# Nanobody substitutions against a bacterial Lcl C-terminal domain

A tryptophan on a β-strand marks this site on a bacterial Lcl C-terminal domain-containing protein. With two tyrosines it offers an aromatic surface, flanked by a histidine-bearing loop and a glycine-rich turn. All structures and binding outcomes here are computed predictions, not experimental measurements.

Target sequence: MSSTDTLQQIRFTQTHGGVLTVIDATTGLEWSAQPVARNVSHQDAAIACAGLQLGGHHDWRLPTRQELLSLVDLTRHAPAIDTDAFPNFPSQWFWTSDLCAWSPASAWGVYFGSGDVYDLPRDGGGFALAVRRAGQ

Starting nanobody: QVKLEESGGGLVQAGGSLRLSCAASGSTSSIFVVGWFRQAPGKEREFVADILLRDDKTYYADSVKGRFTIYRDNYKNTVYLQMNSLKPEDTAVYYCNAKTFPPANDYWGQGTQVTVSS

Computed backbone of the complex, before any changes:
Amino acid sequence: MSSTDTLQQIRFTQTHGGVLTVIDATTGLEWSAQPVARNVSHQDAAIACAGLQLGGHHDWRLPTRQELLSLVDLTRHAPAIDTDAFPNFPSQWFWTSDLCAWSPASAWGVYFGSGDVYDLPRDGGGFALAVRRAGQ
Amino acid sequence: QVKLEESGGGLVQAGGSLRLSCAASGSTSSIFVVGWFRQAPGKEREFVADILLRDDKTYYADSVKGRFTIYRDNYKNTVYLQMNSLKPEDTAVYYCNAKTFPPANDYWGQGTQVTVSS
């Protein structure tokens, strides 16, 4: 087995029987395996992540735009993510923690159908995925 | 809030063509993606094609690229799937799907049968 094949084969590790969290070896991040909120405002998405107790951890937060984009797999569509690691992942808008600098009523979201990023009205309804630094 | 009505399915010989239509009604201003999925007997529902209404970007499953074209009416309430060079393996129930924001919801049509005889 080539060293390249070995490096490419183990990026995502599912935890707790594959139902709670996913550890990403490439980024050192740990993700909720499923959305932690749906159809919520940007503020409520952040609150949902901050209040989350999952996998014995309490340091969950809403991901930055860069962090969430790291999960996007442009070789896939509907959803644009590794569905072996994230089964049944919805092709929906997910909030990031990044506010839109030129539109104070908007925050950045990632559409996991395609991996596209758009500024979205913060009072709209979007999905939330939670993240933390793995190993903490 | 959003109602989808599919039409255009039917029986066609291999190599033939059909055009499916998905007409949206209700609270349609929040729709940002319309797409087609299909499900053959004994198989899981699979993605066929979609179109993002903000910029008209289109995406296709590898199995249909070059044969199927998704596009919308300029009046924005109807999305079409032109299916050319049909094969028996295209036989399935085709479902229209619309995704909204805000709020982020999914809506599905009732399905339309496409049957391709060899």

Residues are numbered sequentially along each chain, not by an antibody scheme. Each variant is built from and compared with the reference, the best design so far, which at first is the starting nanobody.

## Arg54Tyr + Ala104Ile

Arg54Tyr in CDR2 and Ala104Ile in CDR3 together rank far lower than the reference. Binder Arg54 originally lies against target Tyr118 and forms a salt bridge with Asp119. Binder Ala104 touches target Phe127 while its backbone hydrogen-bonds to Asn39 and Gly125. The variant cannot be placed reliably on the target, so its contacts offer no explanation.

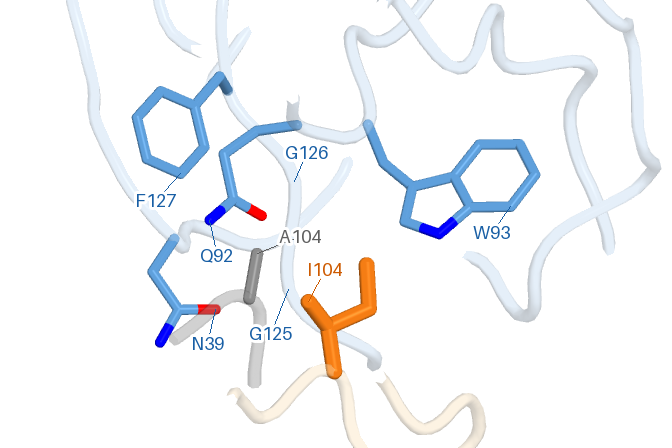
Ala104Ile, with the old side chain in gray, the new one in orange, and target residues including Asn39, Trp93, Gly125 and Phe127 in blue. Only one of the repeated predictions is pictured each time, with dashes for its possible hydrogen bonds; some don't hold up in repeat predictions, and the text doesn't count them.

## Ala104Ile

On its own, Ala104Ile is predicted to bind more weakly. Isoleucine contacts target Gly125, Gly126 and Phe127, but both backbone hydrogen bonds disappear, perhaps because the branched side chain holds the main chain away. The penalty is smaller than for the pair, suggesting that Arg54Tyr adds harm there.

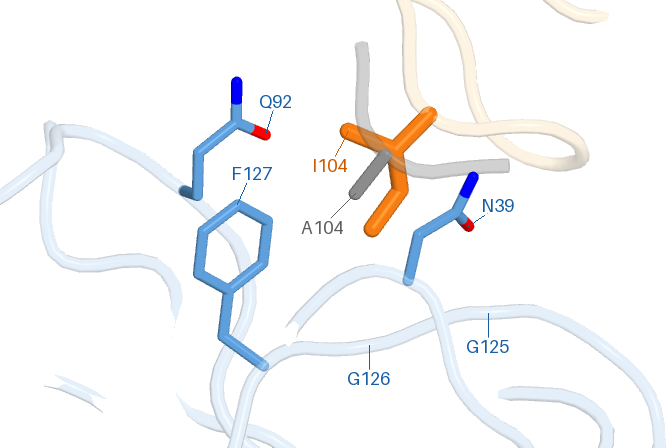
Ala104Ile beside target Asn39, Gln92, Gly125, Gly126 and Phe127.

## Tyr59Leu

The calculation strongly disfavors Tyr59Leu in CDR2. Leucine keeps the tyrosine's contacts with target His77 and Ser114 but has no hydroxyl to bond with Asp116. Binder Asp50 also loses its hydrogen bond and packing with target His77. New contacts from binder Leu52, Arg54 and Lys99 apparently do not compensate.

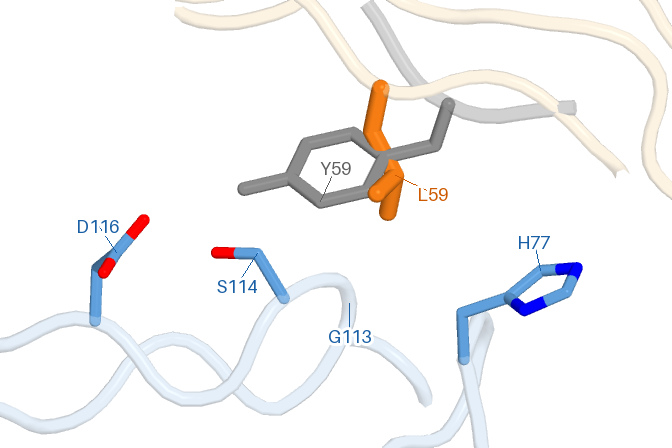
Tyr59Leu with target His77, Ser114 and Asp116.

## Pro103His

Pro103His in CDR3 ranks far higher and becomes the reference. The proline only grazes target Asn39 and Gly125, whereas histidine rests against Gly124. Next door, binder Pro102 gains contact with target Pro121 and a main-chain hydrogen bond with Gly125, and binder Lys99 bonds to the backbone of target Ser91.

Binder Phe101 gives up its contacts with target Trp95 and Gly125. Removing one of two consecutive prolines plausibly frees the loop to fit the glycine-rich turn, where the lack of side chains leaves the target backbone accessible.

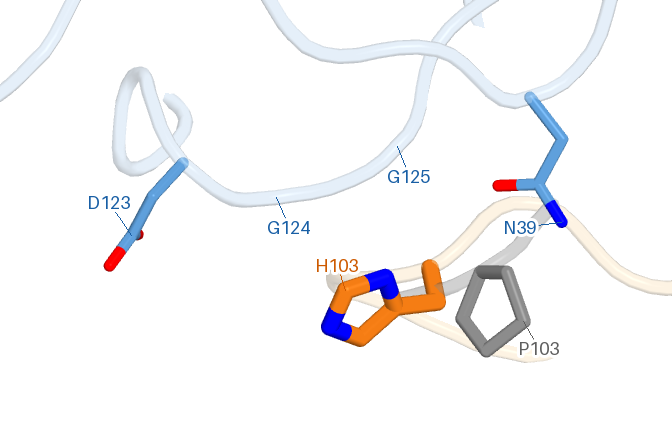
Pro103His near target Asn39, Asp123, Gly124 and Gly125.

## Tyr59Asn

Tyr59Asn is computed to be unfavorable. In the current reference, the tyrosine touches target His77 and Ser114, while asparagine reaches only His77. A short polar side chain seems unable to cover the same surface as the ring.

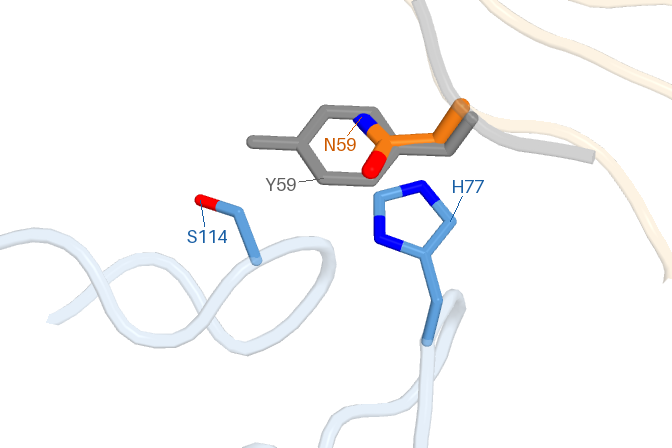
Tyr59Asn with target His77 and Ser114.

## Tyr59Pro

With Tyr59Pro, predicted binding is much weaker. Proline likewise keeps target His77 and loses Ser114, and binder Asp50 no longer packs against His77. Both leucine and proline disturb Asp50 and carry large penalties, so the tyrosine may also help organize its neighbors around the target histidine.

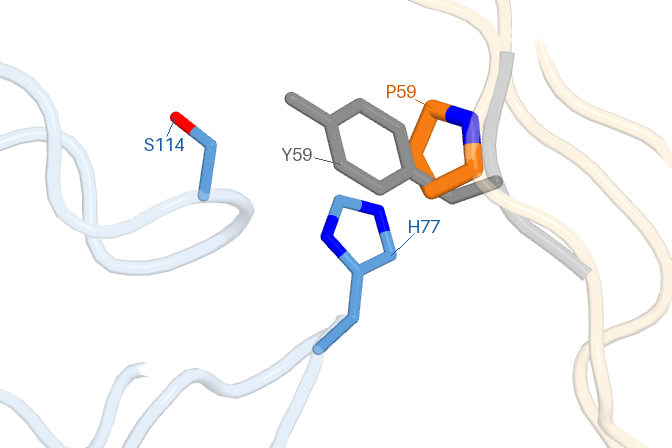
Tyr59Pro beside target His77 and Ser114.

## Ser29Phe

Ser29Phe in CDR1 is favored by the calculation and joins Pro103His in the reference. Neither serine nor phenylalanine makes a persistent contact with the target, so the contacts do not explain the gain. An effect on the shape of CDR1 is possible but remains conjecture.

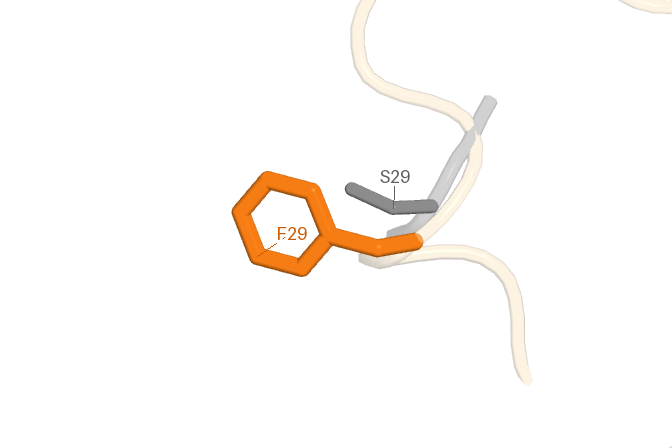
Ser29Phe, with no target residue near enough to be drawn.

## Pro102Thr

The CDR3 substitution Pro102Thr ranks far lower. Threonine preserves the main-chain hydrogen bond with target Gly125 but loses the contact with Pro121, which binder Phe101 takes up. Packing is also lost between binder Lys99 and target Ser91, and between binder Ala104 and target Trp93. With phenylalanine at 101, the loop may depend on the rigid proline to stay seated.

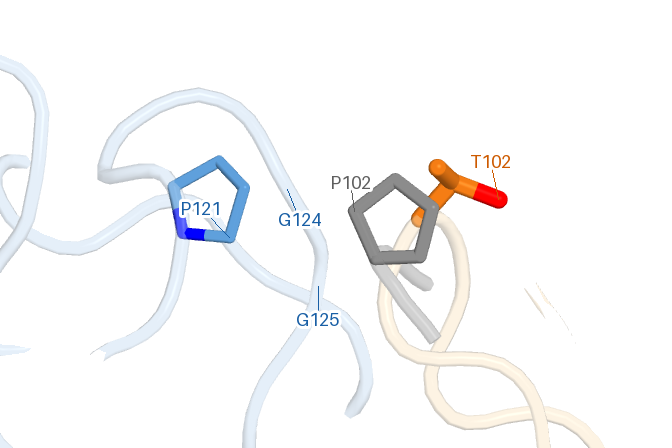
Pro102Thr with target Pro121, Gly124 and Gly125.

## Leu52Trp

Leu52Trp in CDR2 is computed to be highly unfavorable. Leucine only brushes target Ser114, Asp116 and Tyr118, while tryptophan lies against Tyr111 and Tyr118. In exchange, binder Val33 loses target Tyr111 and binder Tyr59 loses target Ser114. The large indole appears to win its aromatic contacts by displacing neighbors that already fit.

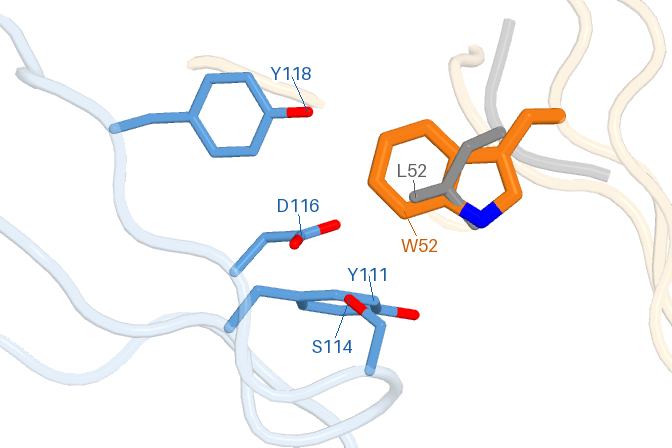
Leu52Trp among target Tyr111, Ser114, Asp116 and Tyr118.

## Phe32Leu

Phe32Leu in CDR1 leaves the ranking about level and is not carried forward. Leucine retains target Trp93 and Tyr118 but loses Tyr111. Elsewhere, gains include a contact from binder Val33 to target Trp93 and a salt bridge from binder Arg54 to target Asp119, while CDR3 loses contacts with target Ser91 and Pro121. These changes may roughly cancel.

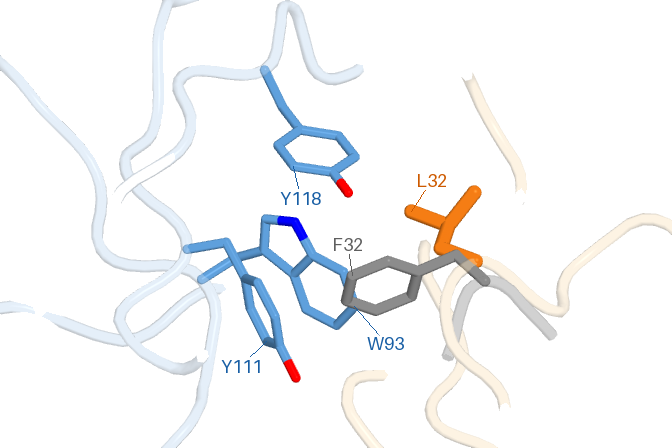
Phe32Leu facing target Trp93, Tyr111 and Tyr118.

## Tyr59Asn + Ala104Ser

The variant carrying Tyr59Asn + Ala104Ser is predicted to bind much more weakly. Asn59 again misses target Ser114. Ser104 keeps target Asn39 and Phe127 but loses Trp93, and bonds to Gly125 through its hydroxyl in place of its main chain. Binder Pro102, His103 and Asn105 each lose a contact too.

The drop exceeds that for Tyr59Asn alone, hinting that serine unsettles CDR3. The two variants have different references, however, so the blame cannot be cleanly divided.

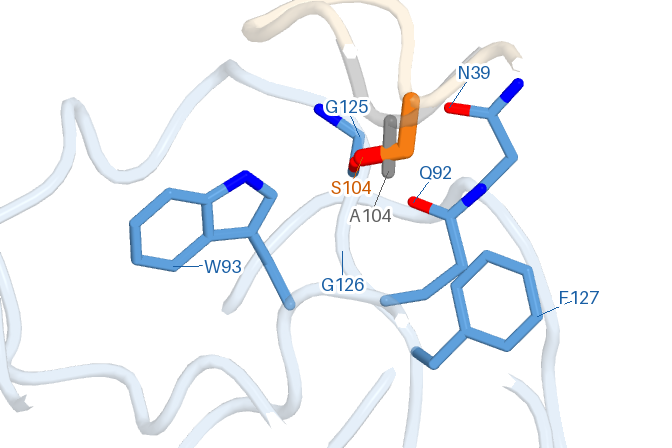
Ala104Ser with target residues including Asn39, Trp93, Gly125 and Phe127.

## Phe101Arg + Pro102Thr

Phe101Arg + Pro102Thr in CDR3 ranks higher, and both substitutions enter the reference. Arginine keeps the phenylalanine's contact with target Leu120 and adds a hydrogen bond to the backbone of Asp119, as suits a long aliphatic stem with a polar tip. Thr102 now holds both target Pro121 and the Gly125 bond. Binder His103 gains contact with Gly125, although binder Lys99 loses its packing against target Ser91.

Pro102Thr alone is strongly disfavored against the same reference, so arginine makes the difference when threonine is present, possibly by leaving target Pro121 available to it. Whether arginine would help beside proline is untested.

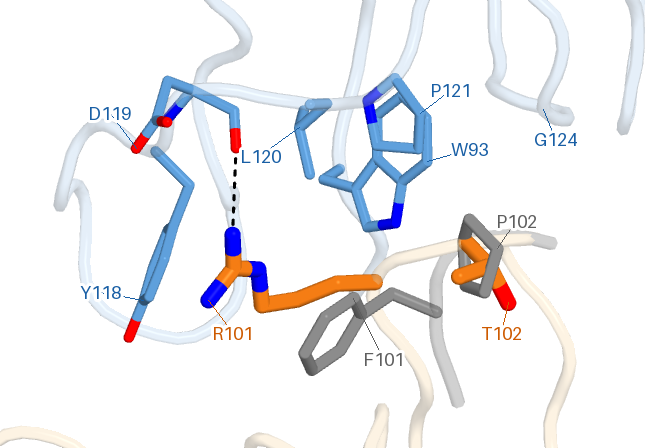
Phe101Arg + Pro102Thr alongside target residues including Tyr118, Asp119, Leu120 and Pro121.

## Asp50Glu

Asp50Glu in CDR2 is computed to be roughly neutral, and the reference keeps aspartate. Aspartate touches and hydrogen-bonds to target His77, whereas the longer glutamate does both with Tyr111. One polar partner seems to substitute for the other.

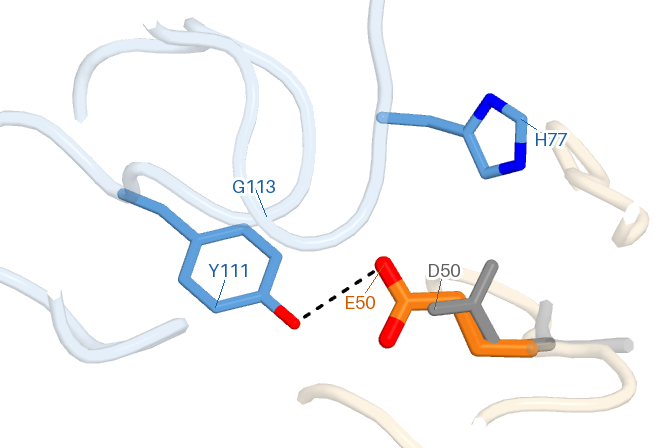
Asp50Glu with target His77, Tyr111 and Gly113.

## Thr100Ser

Thr100Ser in CDR3 is heavily disfavored by the calculation. The backbone hydrogen bond to target Trp93 survives, and binder Ala104 gains contact with target Asn39. However, binder His103 leaves target Gly124 and Gly125, and binder Asn105 loses its backbone bond to target Gln92. Serine lacks only a methyl group, which suggests that threonine's β-branching helps shape the rest of the loop.

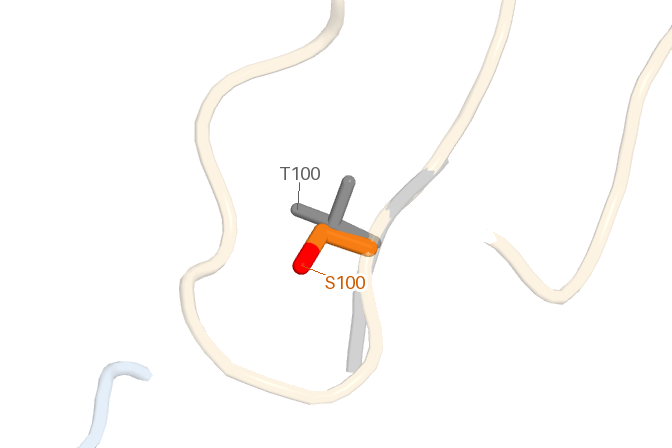
Thr100Ser, with no target residue within drawing range.

## Ala104Phe

Ala104Phe ranks far below the reference. Alanine nestles against target Trp93 and Phe127 and pairs its backbone with Gly125, but phenylalanine finds no lasting target contact. The changes reach CDR2, where binder Arg54 trades target Val117 and Tyr118 for a salt bridge with Asp116, and binder Tyr59 loses target Ser114. The ring is probably too large for the space and shifts the whole nanobody.

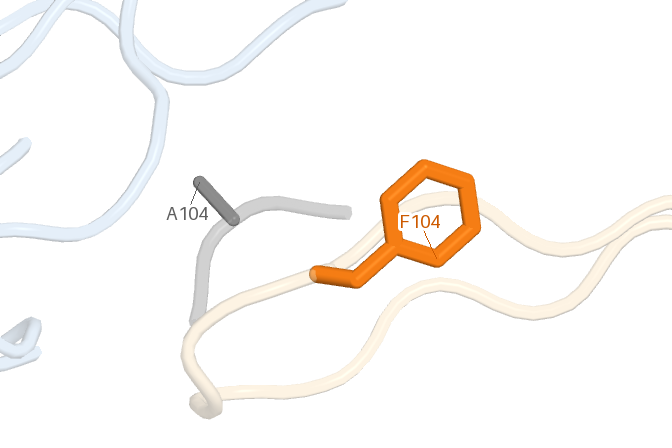
Ala104Phe, with the old binder overlaid on the new pose and no target residue close enough to draw.

## Ser29Phe + Phe101Arg + Pro102Thr + Pro103His

The best design overall carries these four substitutions. It ranks far higher than the starting nanobody, and its interface is predicted with confidence.

Final sequence: QVKLEESGGGLVQAGGSLRLSCAASGSTFSIFVVGWFRQAPGKEREFVADILLRDDKTYYADSVKGRFTIYRDNYKNTVYLQMNSLKPEDTAVYYCNAKTRTHANDYWGQGTQVTVSS

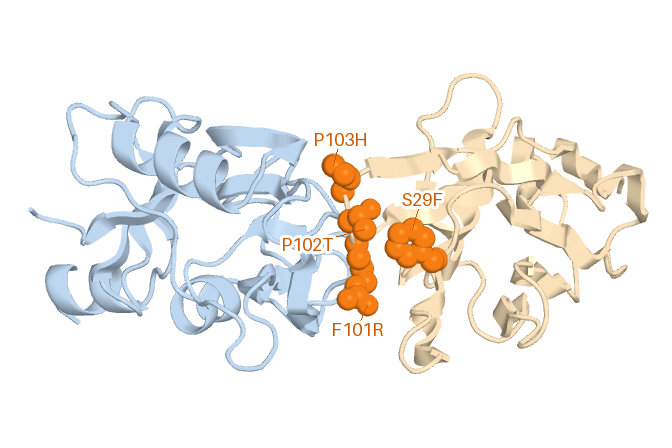
The final complex, with the target in pale blue, the binder in pale orange and the substituted side chains as orange spheres.

## What the predictions favor

The predictions favor a CDR3 that brings its main chain close to the target. The backbone of binder Thr100 bonds to target Trp93, those of Thr102 and Ala104 to Gly125, and that of Asn105 to Gln92. The preferred side chains are threonine at 100, histidine over proline at 103, small alanine at 104, and arginine at 101 paired with threonine at 102. Polar binder residues Lys99, Asn105 and Asp106 add bonds to target Ser91, Asn39 and Gln92, respectively.

Outside CDR3, binder Phe32, Val33 and Arg54 cover the target's aromatic surface, while Phe47, Asp50 and Tyr59 surround target His77. Tyrosine is favored at 59 over every replacement tried. Position 32 tolerates hydrophobic leucine, and position 50 accepts either acidic side chain. Phenylalanine is favored at 29 without a steady contact.

The calculations argue against added bulk at 52 or 104, serine at 100, and threonine at 102 beside Phe101. At this site, a new contact is best weighed against what its neighbors lose.